# Substitutions in a minibinder against a DjlA domain protein

The target is a bacterial co-chaperone DjlA N-terminal domain-containing protein.

Target sequence: MKKIESIAYLYASMMNSDDKIATKELESWYKAARKRWPEVTKEDAGNTLKNTLYFLKSQSSSERINNLEIVLKELKTNLKKTELDNLAKDLSDLIQSDGKITVGEINLAGLLRWKLGTDINFN

Starting binder: NEEEESIIFKVLTLLKLLLLIIEKYEEEEEDEDEEDEKEFLDVAEEFLDIIEKKFGNKSERVAELVSLARRRVRRRRAQ

Nothing here was measured in an assay: all structures and effects on binding are a model's predictions.

## The first helix and its flanking contacts

Mutant 1 changes the binder from F to Y at position 9, L to F at position 20 and I to M at position 50. Predicted affinity falls sharply. In the parent, the best design so far, first-helix F9 lies against target S13, L56, R64, I65 and L68, and L20 against target L72, K76 and L84. Second-helix I50 meets target I106. The mutant cannot be placed reliably, so crowding is only a possible cause.

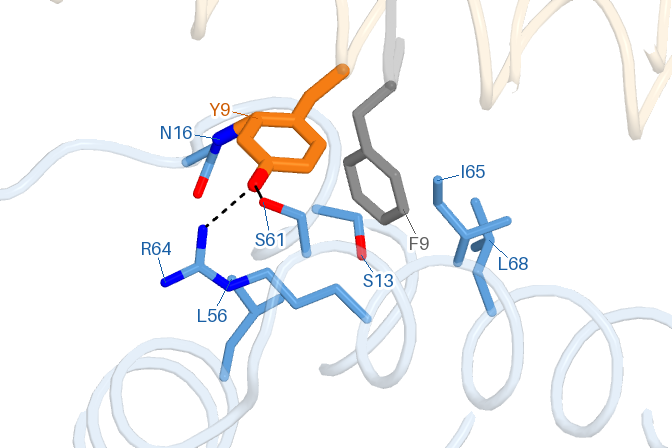
F to Y at position 9, with the old side chain gray, the new one orange, and target residues, including S13, R64, I65 and L68, blue. These views use one predicted model apiece and draw its polar contacts as dashes; the description keeps to bonds found in a majority of the models.

Mutant 2, F to L at position 9 alone, is predicted to be damaging. Its binding mode is uncertain, but since leucine is also hydrophobic, the patch around target I65 and L68 may need the broad face of the phenyl ring.

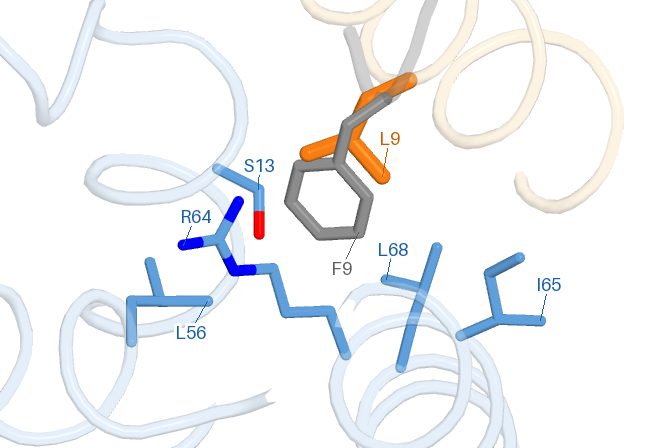
F to L at position 9, beside target S13, L56, R64, I65 and L68.

Mutant 3 combines E to R at position 5, K to I at position 10 and I to A at position 50. Predicted affinity falls steeply. The parent's E5 grazes target S61, K10 rests on target M14, and I50 meets target I106. No dependable complex emerges to show which change matters.

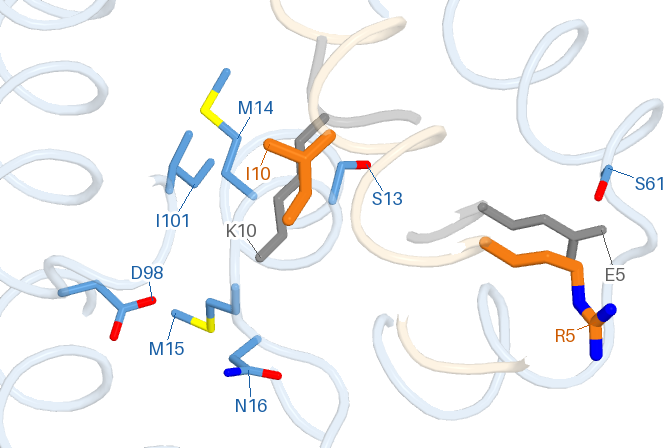
K to I at position 10 and E to R at position 5, near target M14 and S61.

Mutant 4, with K to D at position 16, E to A at position 28 and R to K at position 61, is predicted to be very damaging. Binder K16 originally forms a salt bridge with target E69, while E28 and R61 touch target K81 and I65, respectively. Aspartate could repel E69, although no reliable structure confirms this.

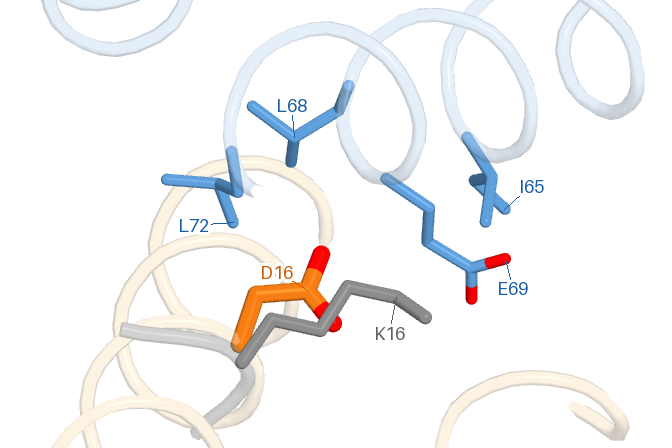
K to D at position 16, beside target I65, L68, E69 and L72.

In mutant 5, F to D at position 9, D to Y at position 33 and E to W at position 39 make predicted affinity fall heavily. The fit is unresolved, but the substitutions put a charge where F9 covers hydrophobic surface and remove the salt bridge from loop residue D33 to target K81. The parent's E39 has no lasting contact.

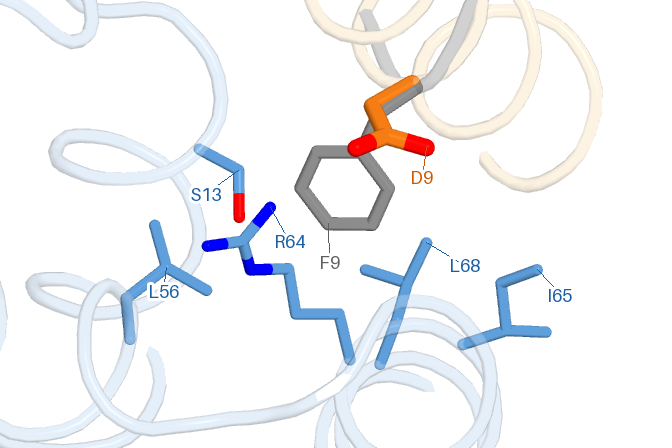
F to D at position 9, overlaid on the parent's pose near target R64, I65 and L68.

Mutant 6 carries L to F at position 20, E to M at position 28 and D to E at position 36, a set predicted to be severely damaging. The parent's L20 and E28 touch the target, whereas D36 has no regular partner. Both mutants bearing F20 lack a credible pose, suggesting that the ring fits poorly among target L72, K76 and L84, though neither isolates it.

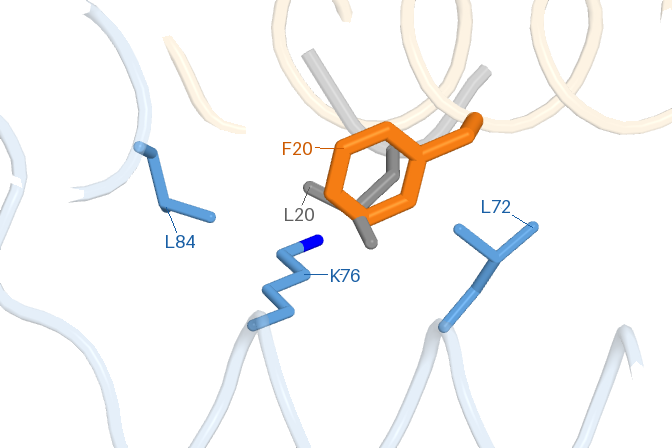
L to F at position 20, among target L72, K76 and L84.

Mutant 7 introduces I to M at position 7, E to N at position 27 and D to E at position 36. Predicted affinity falls. Of the original residues, only E27 consistently engages the target, through a salt bridge to K76. Losing that charge pair may contribute, but the new geometry is uncertain.

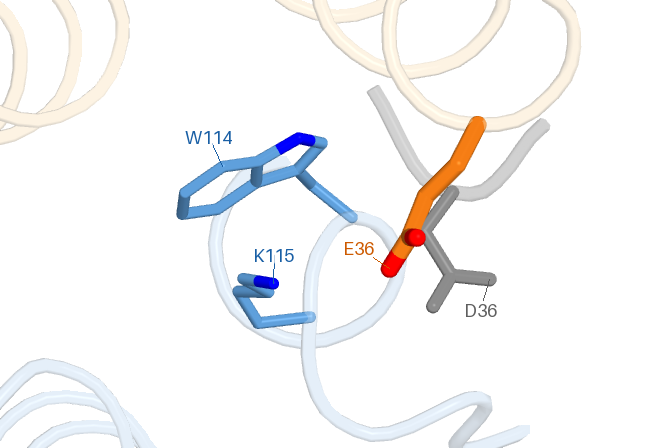
D to E at position 36, near target W114 and K115.

## The middle and C-terminal end of the first helix

Mutant 8, Y to R at position 25, is predicted to be advantageous and becomes the parent. Tyrosine only brushes target K81, whereas arginine lies against it. This brings two positive charges together, so the closer packing presumably outweighs their repulsion.

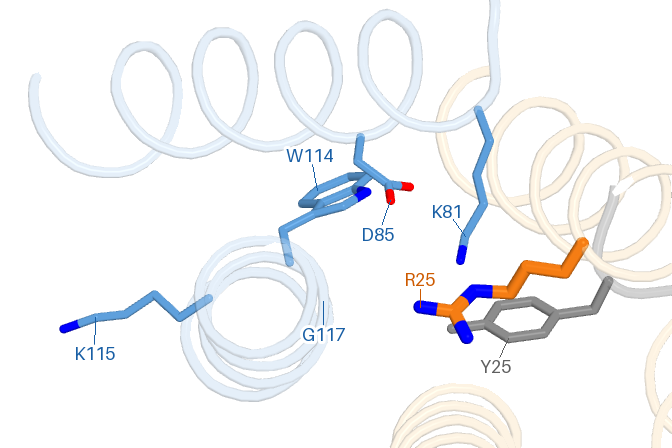
Y to R at position 25, near target K81, D85, W114 and K115.

Mutant 9 has T to W at position 13, K to Q at position 16 and L to W at position 20. Its predicted affinity falls. W13 adds a hydrogen bond to target S13 and reaches L91 and I95, W20 reaches target L87, and Q16 replaces the salt bridge to target E69 with a hydrogen bond. However, the binder shifts, its L14 leaves target M14, and its K24 trades backbone hydrogen bonds with target K76 and L79 for a salt bridge with D85. Bulky residues seem to gain local contacts at the expense of the overall fit.

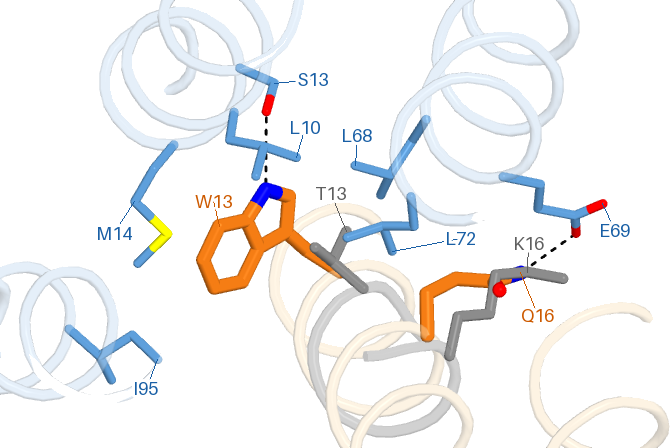
T to W at position 13 and K to Q at position 16, near target S13, M14, L68, E69 and I95.

With T to V at position 13, K to M at position 16 and L to R at position 68, predicted affinity rises in mutant 10. V13 keeps threonine's contacts with target M14 and L68, with a methyl group replacing the hydroxyl. M16 gives up the salt bridge but still lies along target L68, E69 and L72. Binder position 68 has no stable contact before or after. This largely nonpolar surface may prefer moderately sized hydrophobic residues. All three substitutions carry forward.

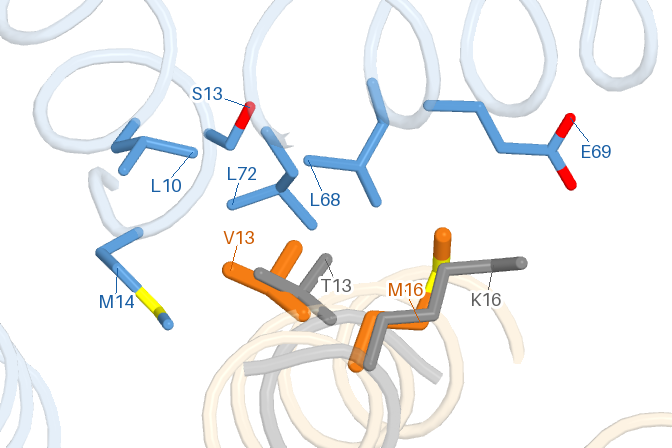
K to M at position 16 and T to V at position 13, near target M14, L68, E69 and L72.

## The second helix and the first-helix face

Mutant 11, I to V at position 50, is predicted to be tolerated. In this parent I50 has no persistent contact, and valine only skims target I106, so there is probably little to lose. The parent is retained.

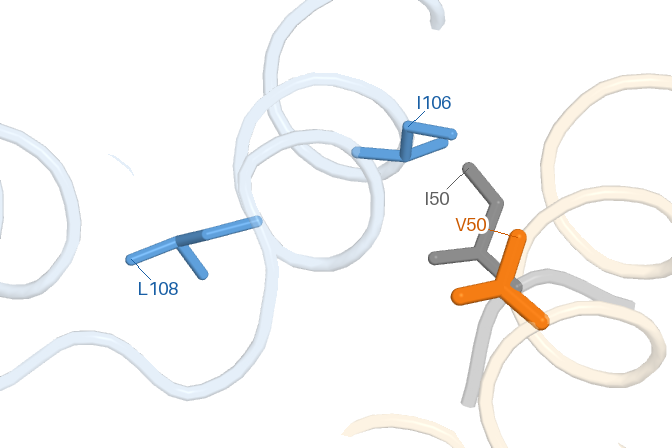
I to V at position 50, near target I106 and L108.

Mutant 12 brings together I to D at position 21, R to V at position 25 and E to A at position 27. Predicted affinity falls greatly. The parent's I21 lightly touches target L84, D85 and A88, where aspartate could meet both nonpolar surface and a like charge. The arginine against target K81 and the glutamate paired with target K76 also disappear. No trustworthy pose distinguishes these explanations.

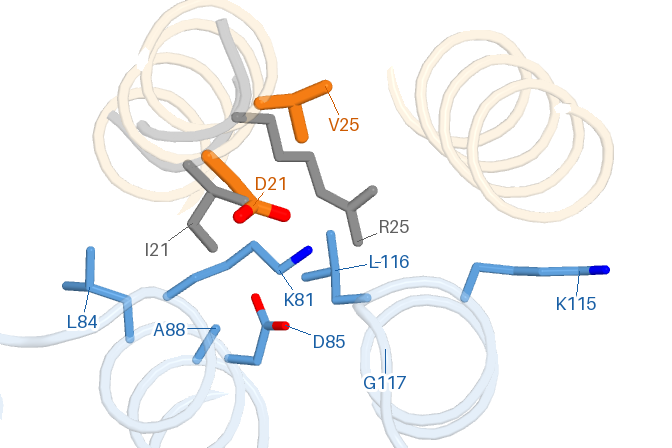
I to D at position 21 and R to V at position 25, overlaid on the parent's pose near target K81, L84, D85 and A88.

Mutant 13, with F to H at position 9, L to I at position 17 and E to I at position 27, is predicted to be highly damaging. H9 retains target R64 but loses S13, I65 and L68. I17 exchanges packing against target A88 for glancing contacts with L72 and L91, and I27 cannot form the salt bridge to target K76. Each loss may contribute.

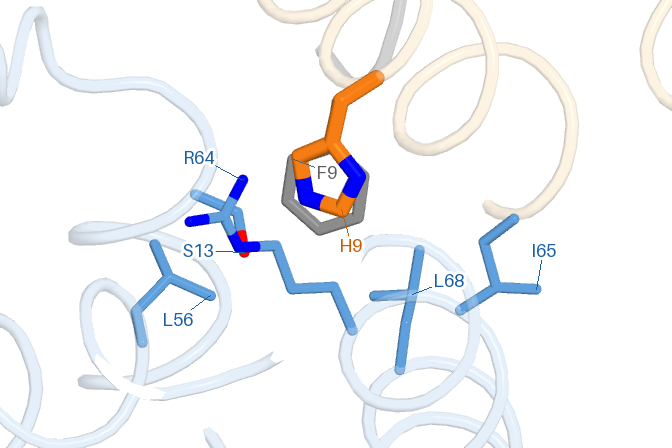
F to H at position 9, beside target S13, R64, I65 and L68.

Mutant 14 makes the substitutions E to A at position 3, L to V at position 20 and E to K at position 39. Predicted affinity rises, and all three are kept. V20 touches target L72, K76 and L84 just as leucine does, position 3 has no regular partner either way, and position 39 loses a salt bridge to target K115. These contacts do not explain the gain.

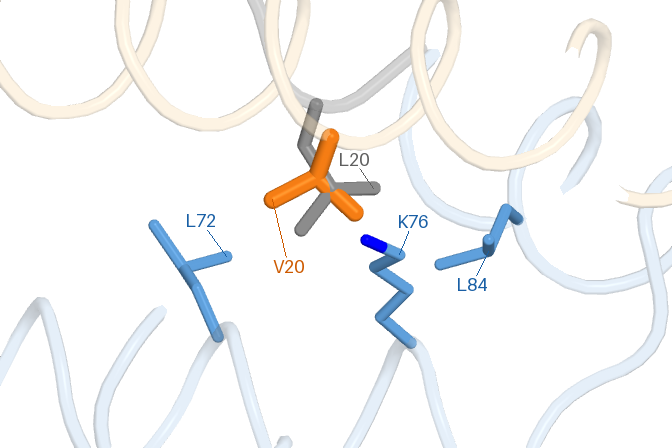
L to V at position 20, among target L72, K76 and L84.

## The interface rim and supporting helices

Mutant 15, S to V at position 67, leaves predicted affinity about level and is not adopted. Neither side chain at this third-helix site engages the target, although binder F40 gains a contact with target K115.

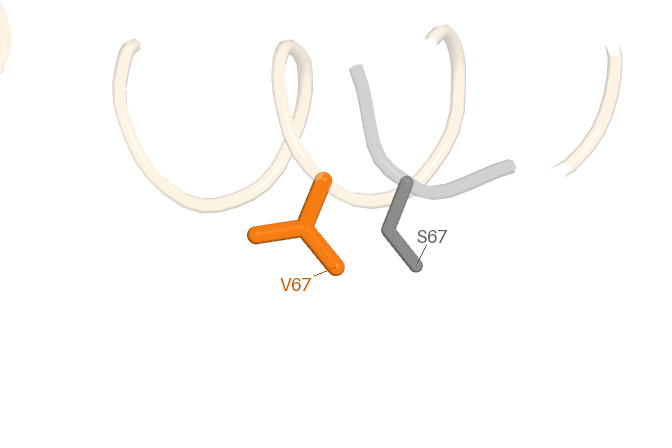
S to V at position 67, with no target residue close enough to draw.

Mutant 16, K to I at position 24, is predicted to be strongly damaging. Lysine hydrogen-bonds to the backbone of target K76 and L79 while lying against K80, K81 and L84. Isoleucine still packs here, but its side chain cannot donate hydrogen bonds. The binder shifts, separating V20 from target L84 and R25 from target K81. K24 therefore appears to hold the helix in register.

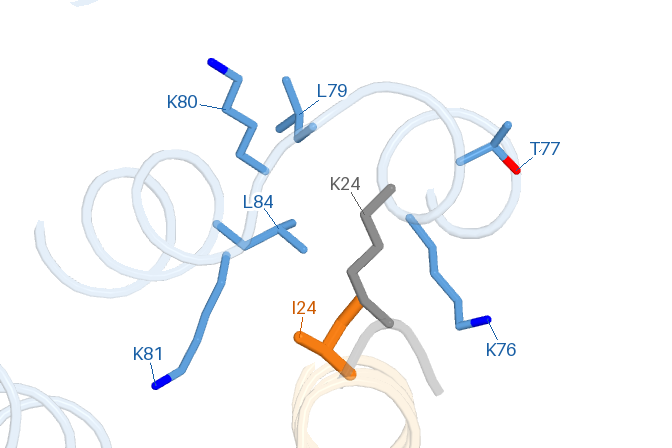
K to I at position 24, near target K76, L79, K80, K81 and L84.

Mutant 17, L to V at position 65, is predicted to be advantageous and becomes the parent. Neither residue makes a lasting target contact, and the only new feature is binder R25 approaching the like-charged target K115. The contacts offer no explanation, though an indirect effect on helix packing is possible.

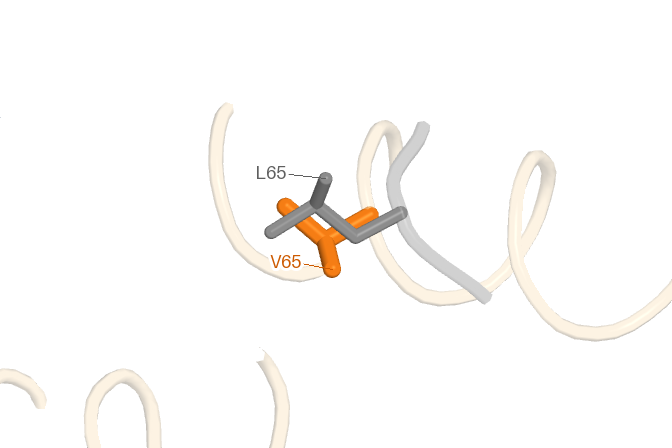
L to V at position 65, with no target residue within drawing range.

Mutant 18, D to A at position 36, is predicted to be tolerated. The site has no steady partner in either form. Elsewhere, binder V43 and E46 gain target K115 and binder I50 gains target L111, while binder L14 and F40 lose target L108 and W114, respectively. These changes may cancel, and the parent stands.

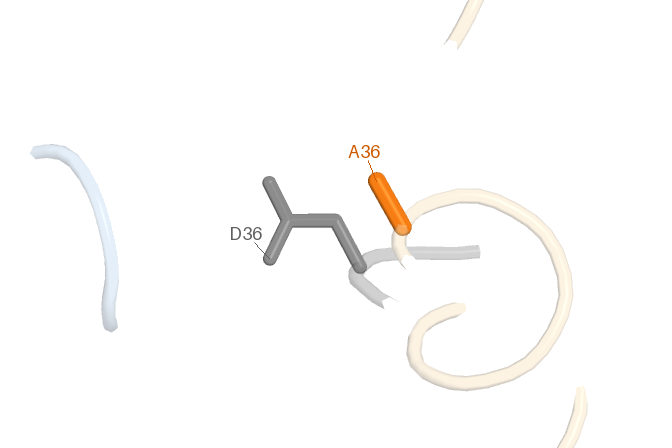
D to A at position 36, with no target residue near enough to show.

## The assembled interface

Mutant 17 is the best design, with predicted affinity far above the start and a confidently modelled interface. It carries the new residues A3, V13, M16, V20, R25, K39, V65 and R68.

Final binder: NEAEESIIFKVLVLLMLLLVIIEKREEEEEDEDEEDEKKFLDVAEEFLDIIEKKFGNKSERVAEVVSRARRRVRRRRAQ

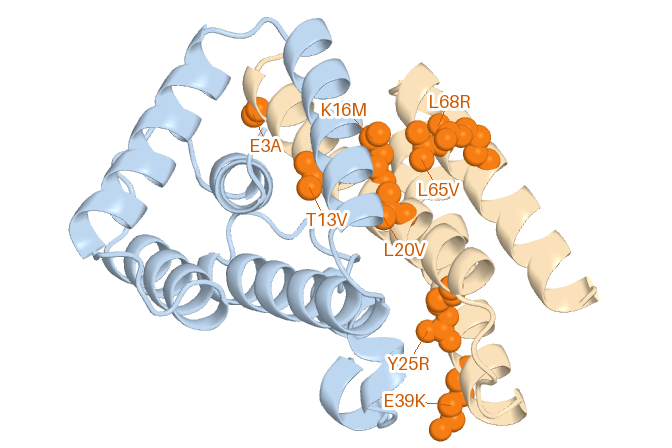
The final complex, with the target pale blue, the binder pale orange and side chains that differ from the start as orange spheres.

The predictions favor a first helix with a hydrophobic face: phenylalanine at position 9 against target S13, R64 and I65, followed by moderately sized V13, L14, M16, L17, V20 and I21 across target M14, L68, L72, L84, A88 and I95. V13, M16 and V20 arrive in combinations, so their individual value is uncertain. On the second helix, F40, V43, F47, I50 and F55 cover target V103, I106, L108, L111 and W114.

At the rim, the predictions favor lysine at position 24 to bond with the target backbone, arginine at position 25 against target K81, and probably glutamate at position 27 to pair with target K76. They argue against leucine at position 9 and isoleucine at position 24. Less directly, combined substitutions warn against polar replacements for F9, large aromatics at positions 13 and 20, and aspartate at positions 16 and 21.